User: The target is a peroxiredoxin from Bacteroidota: MGGKAPNFTLNNVLGNPVSLRDIKQKYLLIDFWASWCRPCRRENKNLVNVYKKYKNKGFSIVSISLDEYSKKEDWIKAIKSDGLAWTQLSDLKGMESPVALLYRVAKLPQNFLVDADGIIIAKDLYETDLEKYLEKILYPQK

The starting binder is a nanobody: QVQLVESGGGLVQAEGSLRLSCLVSGDTFSSGALGWYRQAPGKQREFVARIYPDGGTSYADSVRGRFTISKDNSKKTLYLQMGSLQPEDTAVYYCRLFGSGNYWGQGTQVTVSS

Predicted structure:
């Protein structure tokens, strides 16, 4: 049994604040990335496919960019270029972001899967591992 | 294993200059964000400068205009050119590579005397 995901409030691309606790989903993937991170950009393609498949099945994604302010335009451009159609947040403080420190982010990409009670139930699910895990928890067998 | 080895530290008088180097082993040099951080005695480690894979740079306000970060991808070496040094720049300077992992060097001492 994992710990409670720390709450945070970060601005979306329009500058509007969004709090983790206000995102109501059966399962939520908290995804840490940056526009300059090539492995993140590759995983974004997988996340688009996973999001399309599961977004109406109690699953969503919130992505937190570790781009700093000087990279704000690159961040916004990457969201559009990669087709990231879910909640996109950043404090634009880079690798010194208080949220990244709070989650002890040690690499990019890094992610945390959170259940409806706010409990972290899995970490670092990439490529086929993410879809396999979602199938298991969304469609459990007895 | 990725290893980061800093060099170029030492004692310098105020208003002087130093150039720090950081040699990075492994294949991740070009794909990560590279940076310099420093830690003065009794203080928390703080950000100094960063260079991204595309060559873009960022600086802490305290060093902007005095320090220049650069890299040489063929030599897998990160540099920090430090000018107009002041006693408050005295610290252990750490090289960092952040990307597919989070790697730190062992640090090099910079001491600025007045």
């Amino acid at each position: 049994m994992g710990g409670k995901a720390p709450n945070f409030t970060l601005n979306n691309v329009l500058g509007n604040p969004v709090s983790l606790r206000d995102i109501k989903q059966k399962y939520l993937l908290i995804d840490f990335w940056a526009s300059w991170c090539r492995p993140c950009r590759r995983e974004n393609k997988n996340l688009v496919n996973v999001y399309k498949k599961y977004k109406n099945k109690g699953f969503s994604i919130v992505s937190i960019s570790l781009d700093e302010y000087s990279k704000k335009e690159d961040w916004i451009k990457a969201i559009k270029s990669d087709g990231l159609a879910w909640t996109q947040l950043s404090d634009l403080k880079g690798m010194e972001s208080p949220v990244a420190l709070l989650y002890r982010v040690a690499k990019l990409p890094q992610n945390f899967l959170v259940d409806a009670d706010g409990i972290i139930i899995a970490k670092d699910l990439y490529e086929t591992d993410l879809e396999k895990y979602l199938e298991k928890i969304l469609y459990p067998q007895k | 294993q990725v290893q980061l080895v800093e060099s170029g530290g030492g004692l310098v008088q105020a208003e002087g200059s130093l150039r720090l180097s950081c040699l990075v082993s492994g294949d991740t040099f070009s794909s990560g964000a590279l940076g310099w951080y420093r830690q003065a005695p009794g203080k928390q480690r703080e950000f100094v400068a960063r260079i991204y894979p595309d060559g873009g740079t960022s600086y802490a306000d305290s060093v902007r205009g005095r320090f220049t970060i650069s890299k040489d991808n063929s030599k897998k070496t990160l540099y920090l050119q430090m000018g107009s040094l002041q006693p408050e720049d005295t610290a252990v300077y750490y090289c960092r590579l952040f990307g597919s992992g989070n790697y730190w060097g062992q640090g090099t001492q910079v001491t600025v005397s007045s």

Where do they meet?

Reply: Mostly on target loops carrying Trp36, Leu66, Glu68, Ser70, Lys71, Met95, Glu96 and Val105 through Leu108, beside a helix bearing Arg38. Numbering is sequential along each chain, with no antibody scheme. Every structure and binding effect here is computed, and none is measured. Each mutant is compared with the incumbent, the best design so far.

User: The binder's Ala33, in CDR1, rests against the target's Trp36. I'm tempted to drop Ala33→Leu from the panel. Would that mean missing a better binder?

Reply: No, drop it; predicted binding declines sharply. The mutant has no reliable pose, so its contacts are unknown. Leucine may be too large for the space beside Trp36.

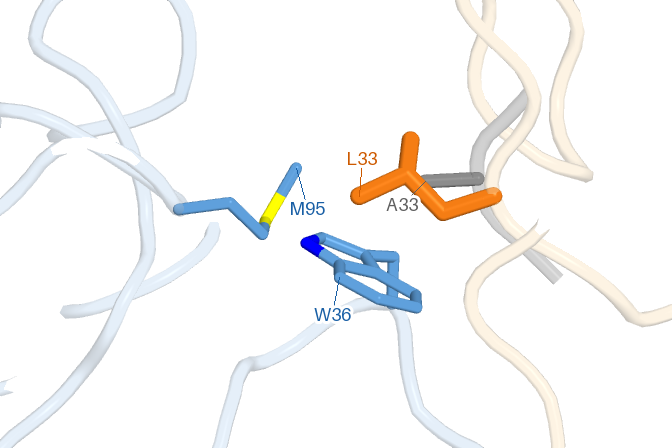
Ala33→Leu overlaid on the earlier pose near Trp36 and Met95, with the old side chain gray, the new one orange and target residues blue. These views use one predicted model apiece and draw its polar contacts as dashes; only those that persist from model to model count as bonds in the text.

User: Gly99, in the binder's CDR3, forms a backbone-to-backbone hydrogen bond with the target's Leu108. Were the binder to carry Gly99→Leu, how would it fare?

Reply: Likely far worse than the incumbent, and the model cannot place it with confidence. Glycine allows backbone angles that other residues resist, which this loop may need.

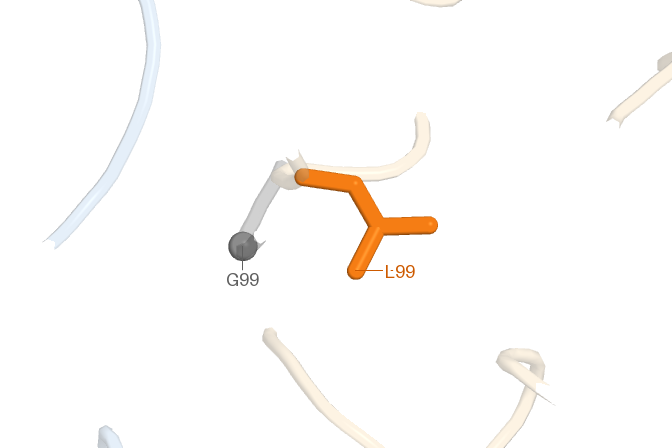
Gly99→Leu overlaid on the earlier pose, with no target residue near enough to draw.

User: The binder's Asn102, also in CDR3, hydrogen-bonds to the target's Ala106, backbone to backbone. Does the Asn102→Tyr mutant hold on more tightly?

Reply: Seemingly not; its predicted grip loosens greatly. No dependable pose emerges. A bulky ring could crowd the place where the two backbones meet.

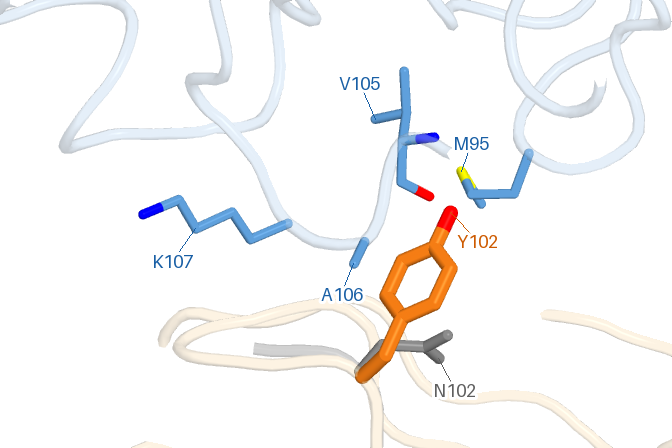
Asn102→Tyr overlaid on the earlier pose, near Met95, Val105, Ala106 and Lys107.

User: Suppose Asn102→Asp were present instead, at that same link to Ala106. Would this become a poorer binder?

Reply: No, a better one by prediction, and it becomes the incumbent. Asp102 keeps the backbone bond and also nestles against Ala106. Aspartate is about asparagine's size, so it probably fits where tyrosine cannot. Its charge might suit the target's nearby Lys107, though no salt bridge appears.

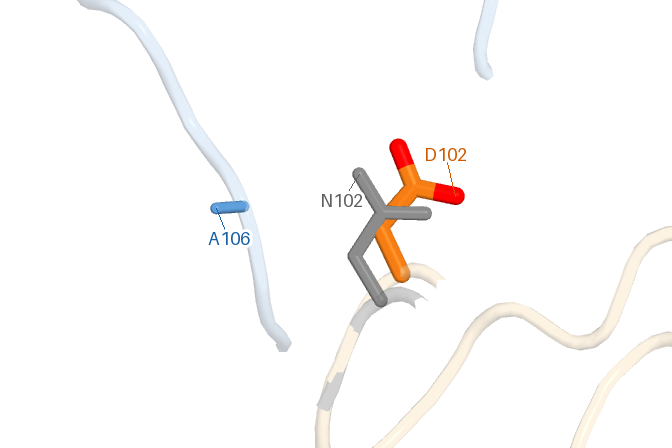
Asn102→Asp beside the target's Ala106.

User: The binder's neighboring Gly101 only grazes the target's Ala106 and Lys107. I'm inclined to drop Gly101→Ala. Would I miss a better binder?

Reply: No, drop it; computed binding falls steeply, leaving no trustworthy pose. Such faint contacts don't explain the loss. Perhaps the CDR3 turn depends on glycine's flexibility.

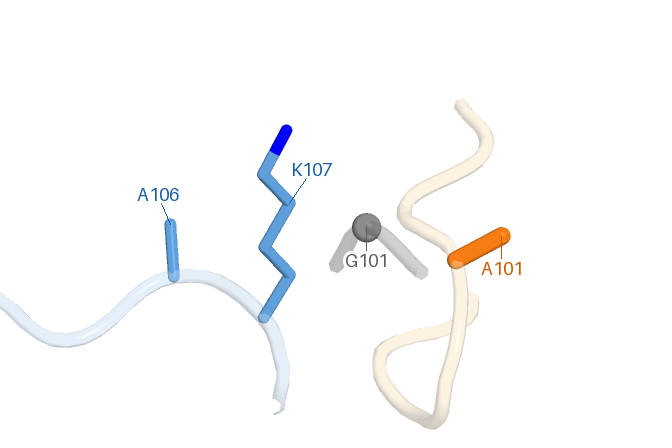
Gly101→Ala beside the target's Ala106 and Lys107.

User: Were the binder to carry Gly101→Arg, putting a long side chain by Ala106 and Lys107, how would it compare?

Reply: Likely much worse than the incumbent, again without a settled pose. Repulsion from Lys107 is conceivable, but neutral alanine fares badly too, so losing glycine is the simpler inference.

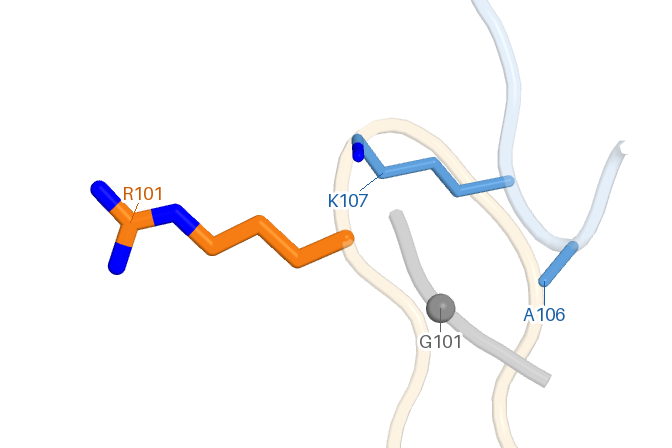
Gly101→Arg beside the target's Ala106 and Lys107.

User: Ser31, in the binder's CDR1, just brushes the target's Trp36. Does the Ser31→Asp mutant grip more tightly?

Reply: Seemingly yes; predicted binding improves, and the new incumbent carries both Asp31 and Asp102. Asp31 forms a salt bridge with the target's Arg38. The gain plausibly comes from giving that positive charge a partner, using a position that previously made little contact.

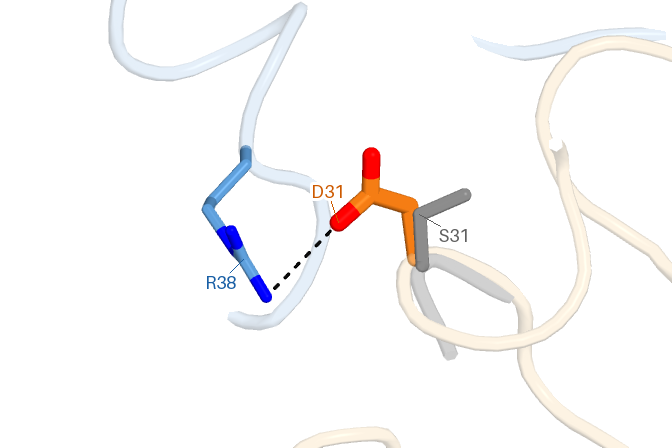
Ser31→Asp beside the target's Arg38.

User: The binder's Tyr52, in CDR2, lies against the target's Trp36, Glu68 and Lys71, and hydrogen-bonds to Glu68. Suppose Tyr52→Ile were present. Would the binder be poorer?

Reply: Yes, far poorer in the predictions. Ile52 still touches Trp36 and Lys71 but loses Glu68. Elsewhere, the binder's Asp31 and Asp54 lose their salt bridges to Arg38 and Lys71, respectively, and its Phe98 leaves Trp36, although its Tyr37 gains packing against the target's Glu96. Isoleucine has neither ring nor hydroxyl, and their absence seems to unsettle the wider interface.

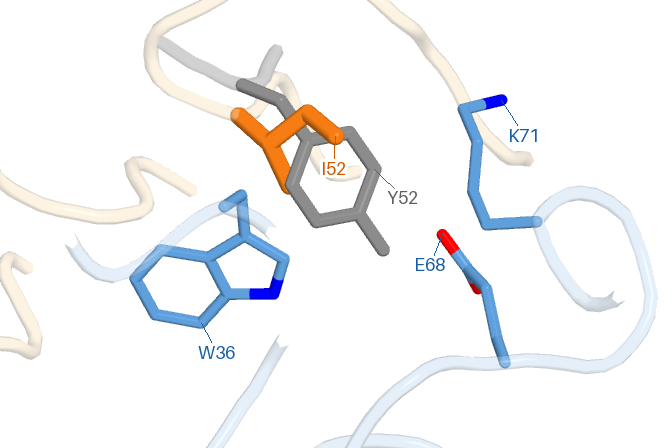
Tyr52→Ile among the target's Trp36, Glu68 and Lys71.

User: I'm tempted to drop Tyr52→Arg, which replaces the same ring between Trp36, Glu68 and Lys71. Would that mean missing a better binder?

Reply: No, drop it; modelled binding declines heavily. Arg52 touches Trp36 and Lys71 and makes a salt bridge with Glu68, but brings its positive charge close to that of Lys71. Again Tyr37 gains packing, while the Asp54 bridge and Phe98's contact with Trp36 disappear. Together, the two swaps suggest that tyrosine's shape matters along with its hydrogen bond.

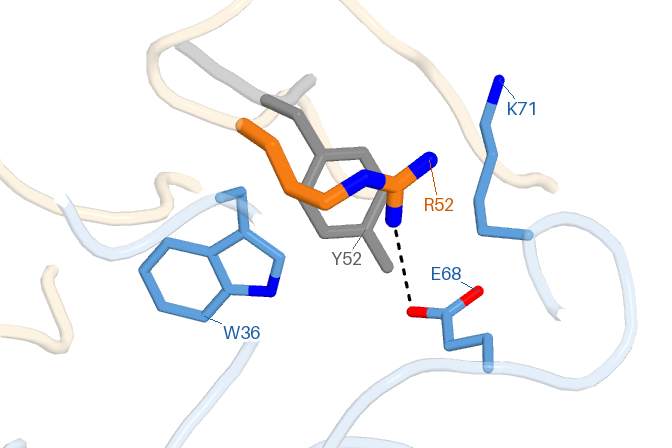
Tyr52→Arg among the target's Trp36, Glu68 and Lys71.

User: Back at the binder's Gly99, with its backbone bond to Leu108, how would a mutant carrying Gly99→Lys fare?

Reply: Likely far worse than the incumbent. Lys99 keeps the bond, and Tyr37 gains packing against Glu96, but Phe98 loses touch with the target's Trp36. A side chain here may distort CDR3 enough to shift its neighbor.

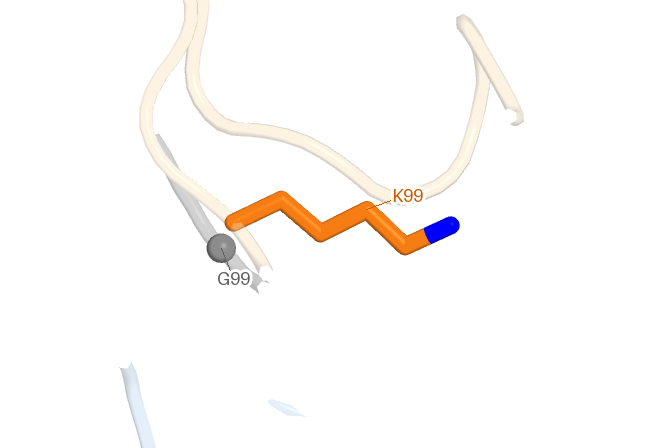
Gly99→Lys, with no target residue within drawing range.

User: Asp54, in the binder's CDR2, forms a salt bridge with the target's Lys71 and sits near its similarly charged Asp74. Does the Asp54→Asn mutant hold on more tightly?

Reply: Seemingly yes; it is predicted to bind better and takes over as incumbent, keeping Asp31 and Asp102. Asn54 makes no lasting target contact, but the binder's Thr57 gains a hydrogen bond to Lys71 involving the backbone. Relief from repulsion by Asp74, together with that bond, may outweigh the lost bridge.

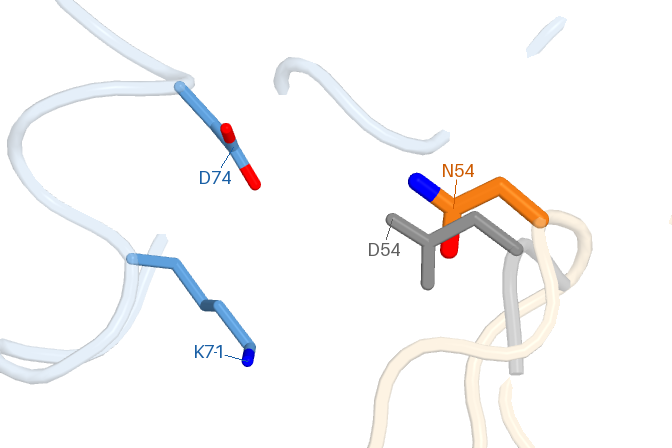
Asp54→Asn near the target's Lys71 and Asp74.

User: The binder's Arg50, in CDR2, forms salt bridges with the target's Glu68 and Glu96 and leans on Met95. Suppose Arg50→Leu were present. Would binding be poorer?

Reply: Yes, much poorer as modelled, with no credible pose. Leucine might suit Met95, but it would presumably leave the glutamates without their shared positive partner.

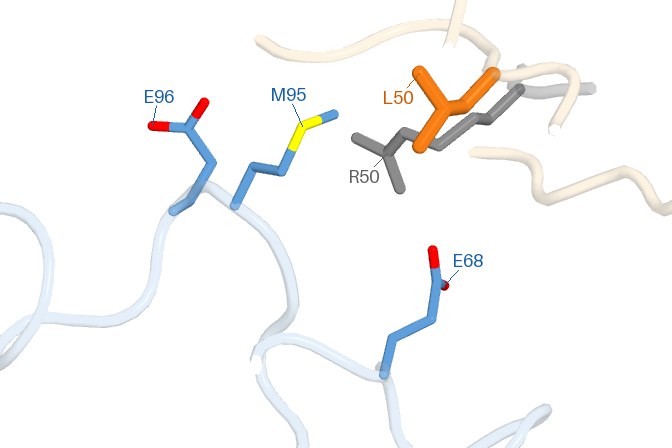
Arg50→Leu near the target's Glu68, Met95 and Glu96.

User: Arg50→Lys keeps a positive charge by those glutamates and Met95. If I drop it, do I miss a better binder?

Reply: No, predicted binding declines sharply. Lys50 retains the bridge to Glu68 and the contact with Met95, but loses Glu96. Arginine's broad guanidinium group can apparently span the glutamates in a way that lysine's compact amine cannot.

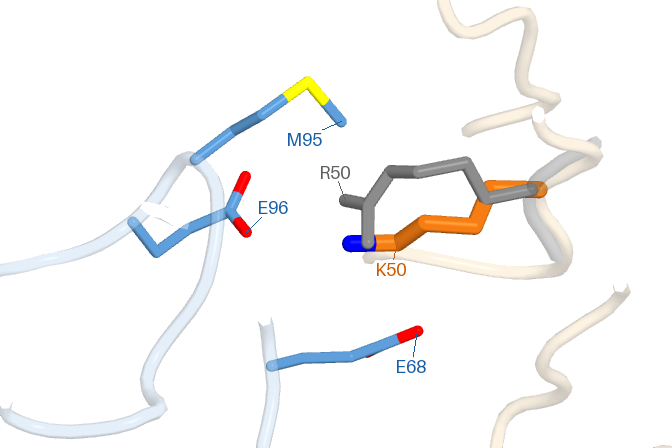
Arg50→Lys near the target's Glu68, Met95 and Glu96.

User: In the incumbent, the binder's Ala33 touches both Trp36 and Met95 of the target. Were it to carry Ala33→Trp, how would it fare?

Reply: Likely far worse, and its placement is uncertain. As with leucine, the probable trouble is bulk in a space that alanine already fills.

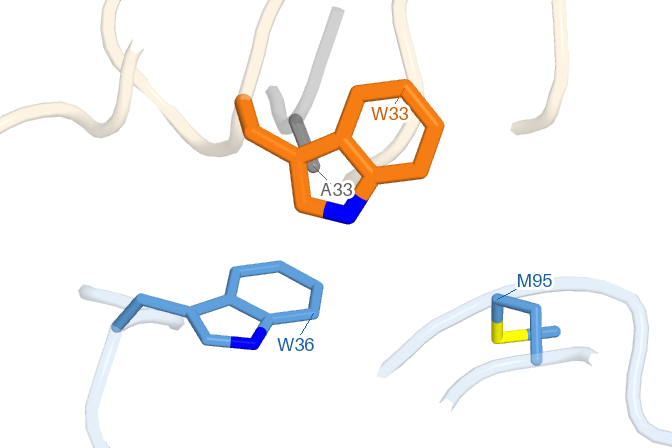
Ala33→Trp near the target's Trp36 and Met95.

User: Gly99→Ser puts a small polar side chain at the binder's backbone link to Leu108. Does that mutant hold on more tightly?

Reply: Seemingly not; its computed grip loosens greatly. The backbone bond survives, so the contacts don't explain this. With leucine, lysine and serine all faring badly, the loop probably needs a conformation that favors glycine.

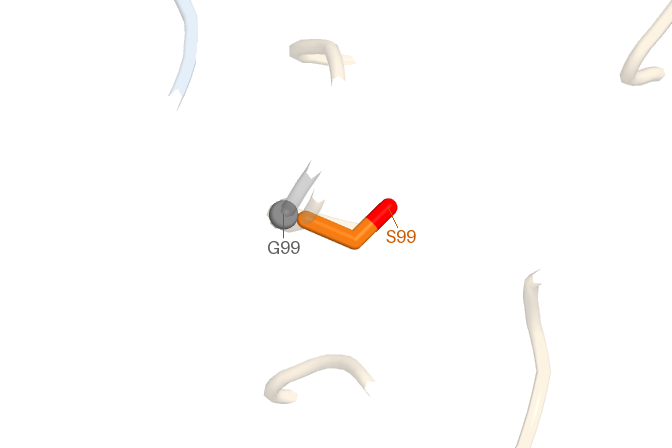
Gly99→Ser, with no target residue close enough to show.

User: Which design comes out best overall?

Reply: The one combining Ser31→Asp, Asp54→Asn and Asn102→Asp. It is predicted to bind far better than the starting nanobody, with a confidently modelled interface.

Its sequence is: QVQLVESGGGLVQAEGSLRLSCLVSGDTFSDGALGWYRQAPGKQREFVARIYPNGGTSYADSVRGRFTISKDNSKKTLYLQMGSLQPEDTAVYYCRLFGSGDYWGQGTQVTVSS

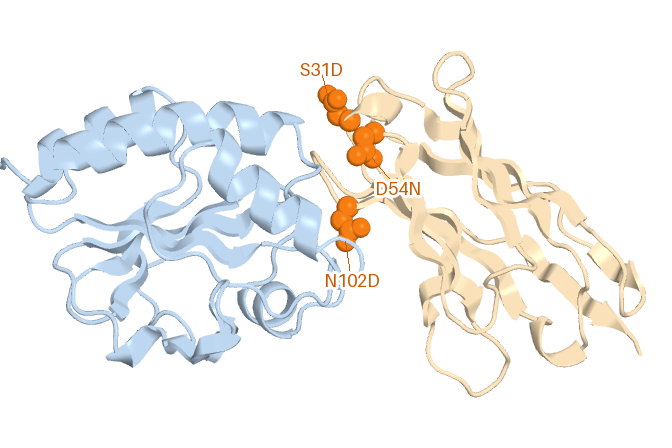
The whole final complex, with the target pale blue, the binder pale orange and the side chains that differ from the start as orange spheres.

User: So what does this target want from a binder?

Reply: The predictions favor a positively charged and aromatic core. The binder's Arg50 spans the target's Glu68 and Glu96, while its Tyr52 supplies a ring against Trp36 and Lys71 and a hydrogen bond to Glu68. Binder position 33 does best staying small, as alanine.

Other binder contacts go untested by swaps. Phe98 lies against the target's Trp36, Leu66, Met95 and Ala106 through Leu108. Arg96 and Tyr37 engage Glu96, Ser58 bonds to Glu68, and Pro53 touches Trp36.

Around that core, the predictions favor aspartate at binder position 31 to meet Arg38, neutral asparagine at 54 near Asp74, and compact aspartate at 102 against Ala106. They disfavor bulk at 33 or 102, replacing Arg50 or Tyr52 even with a residue that keeps some contacts, and adding side chains at Gly99 or Gly101, where CDR3 runs along the target's backbone.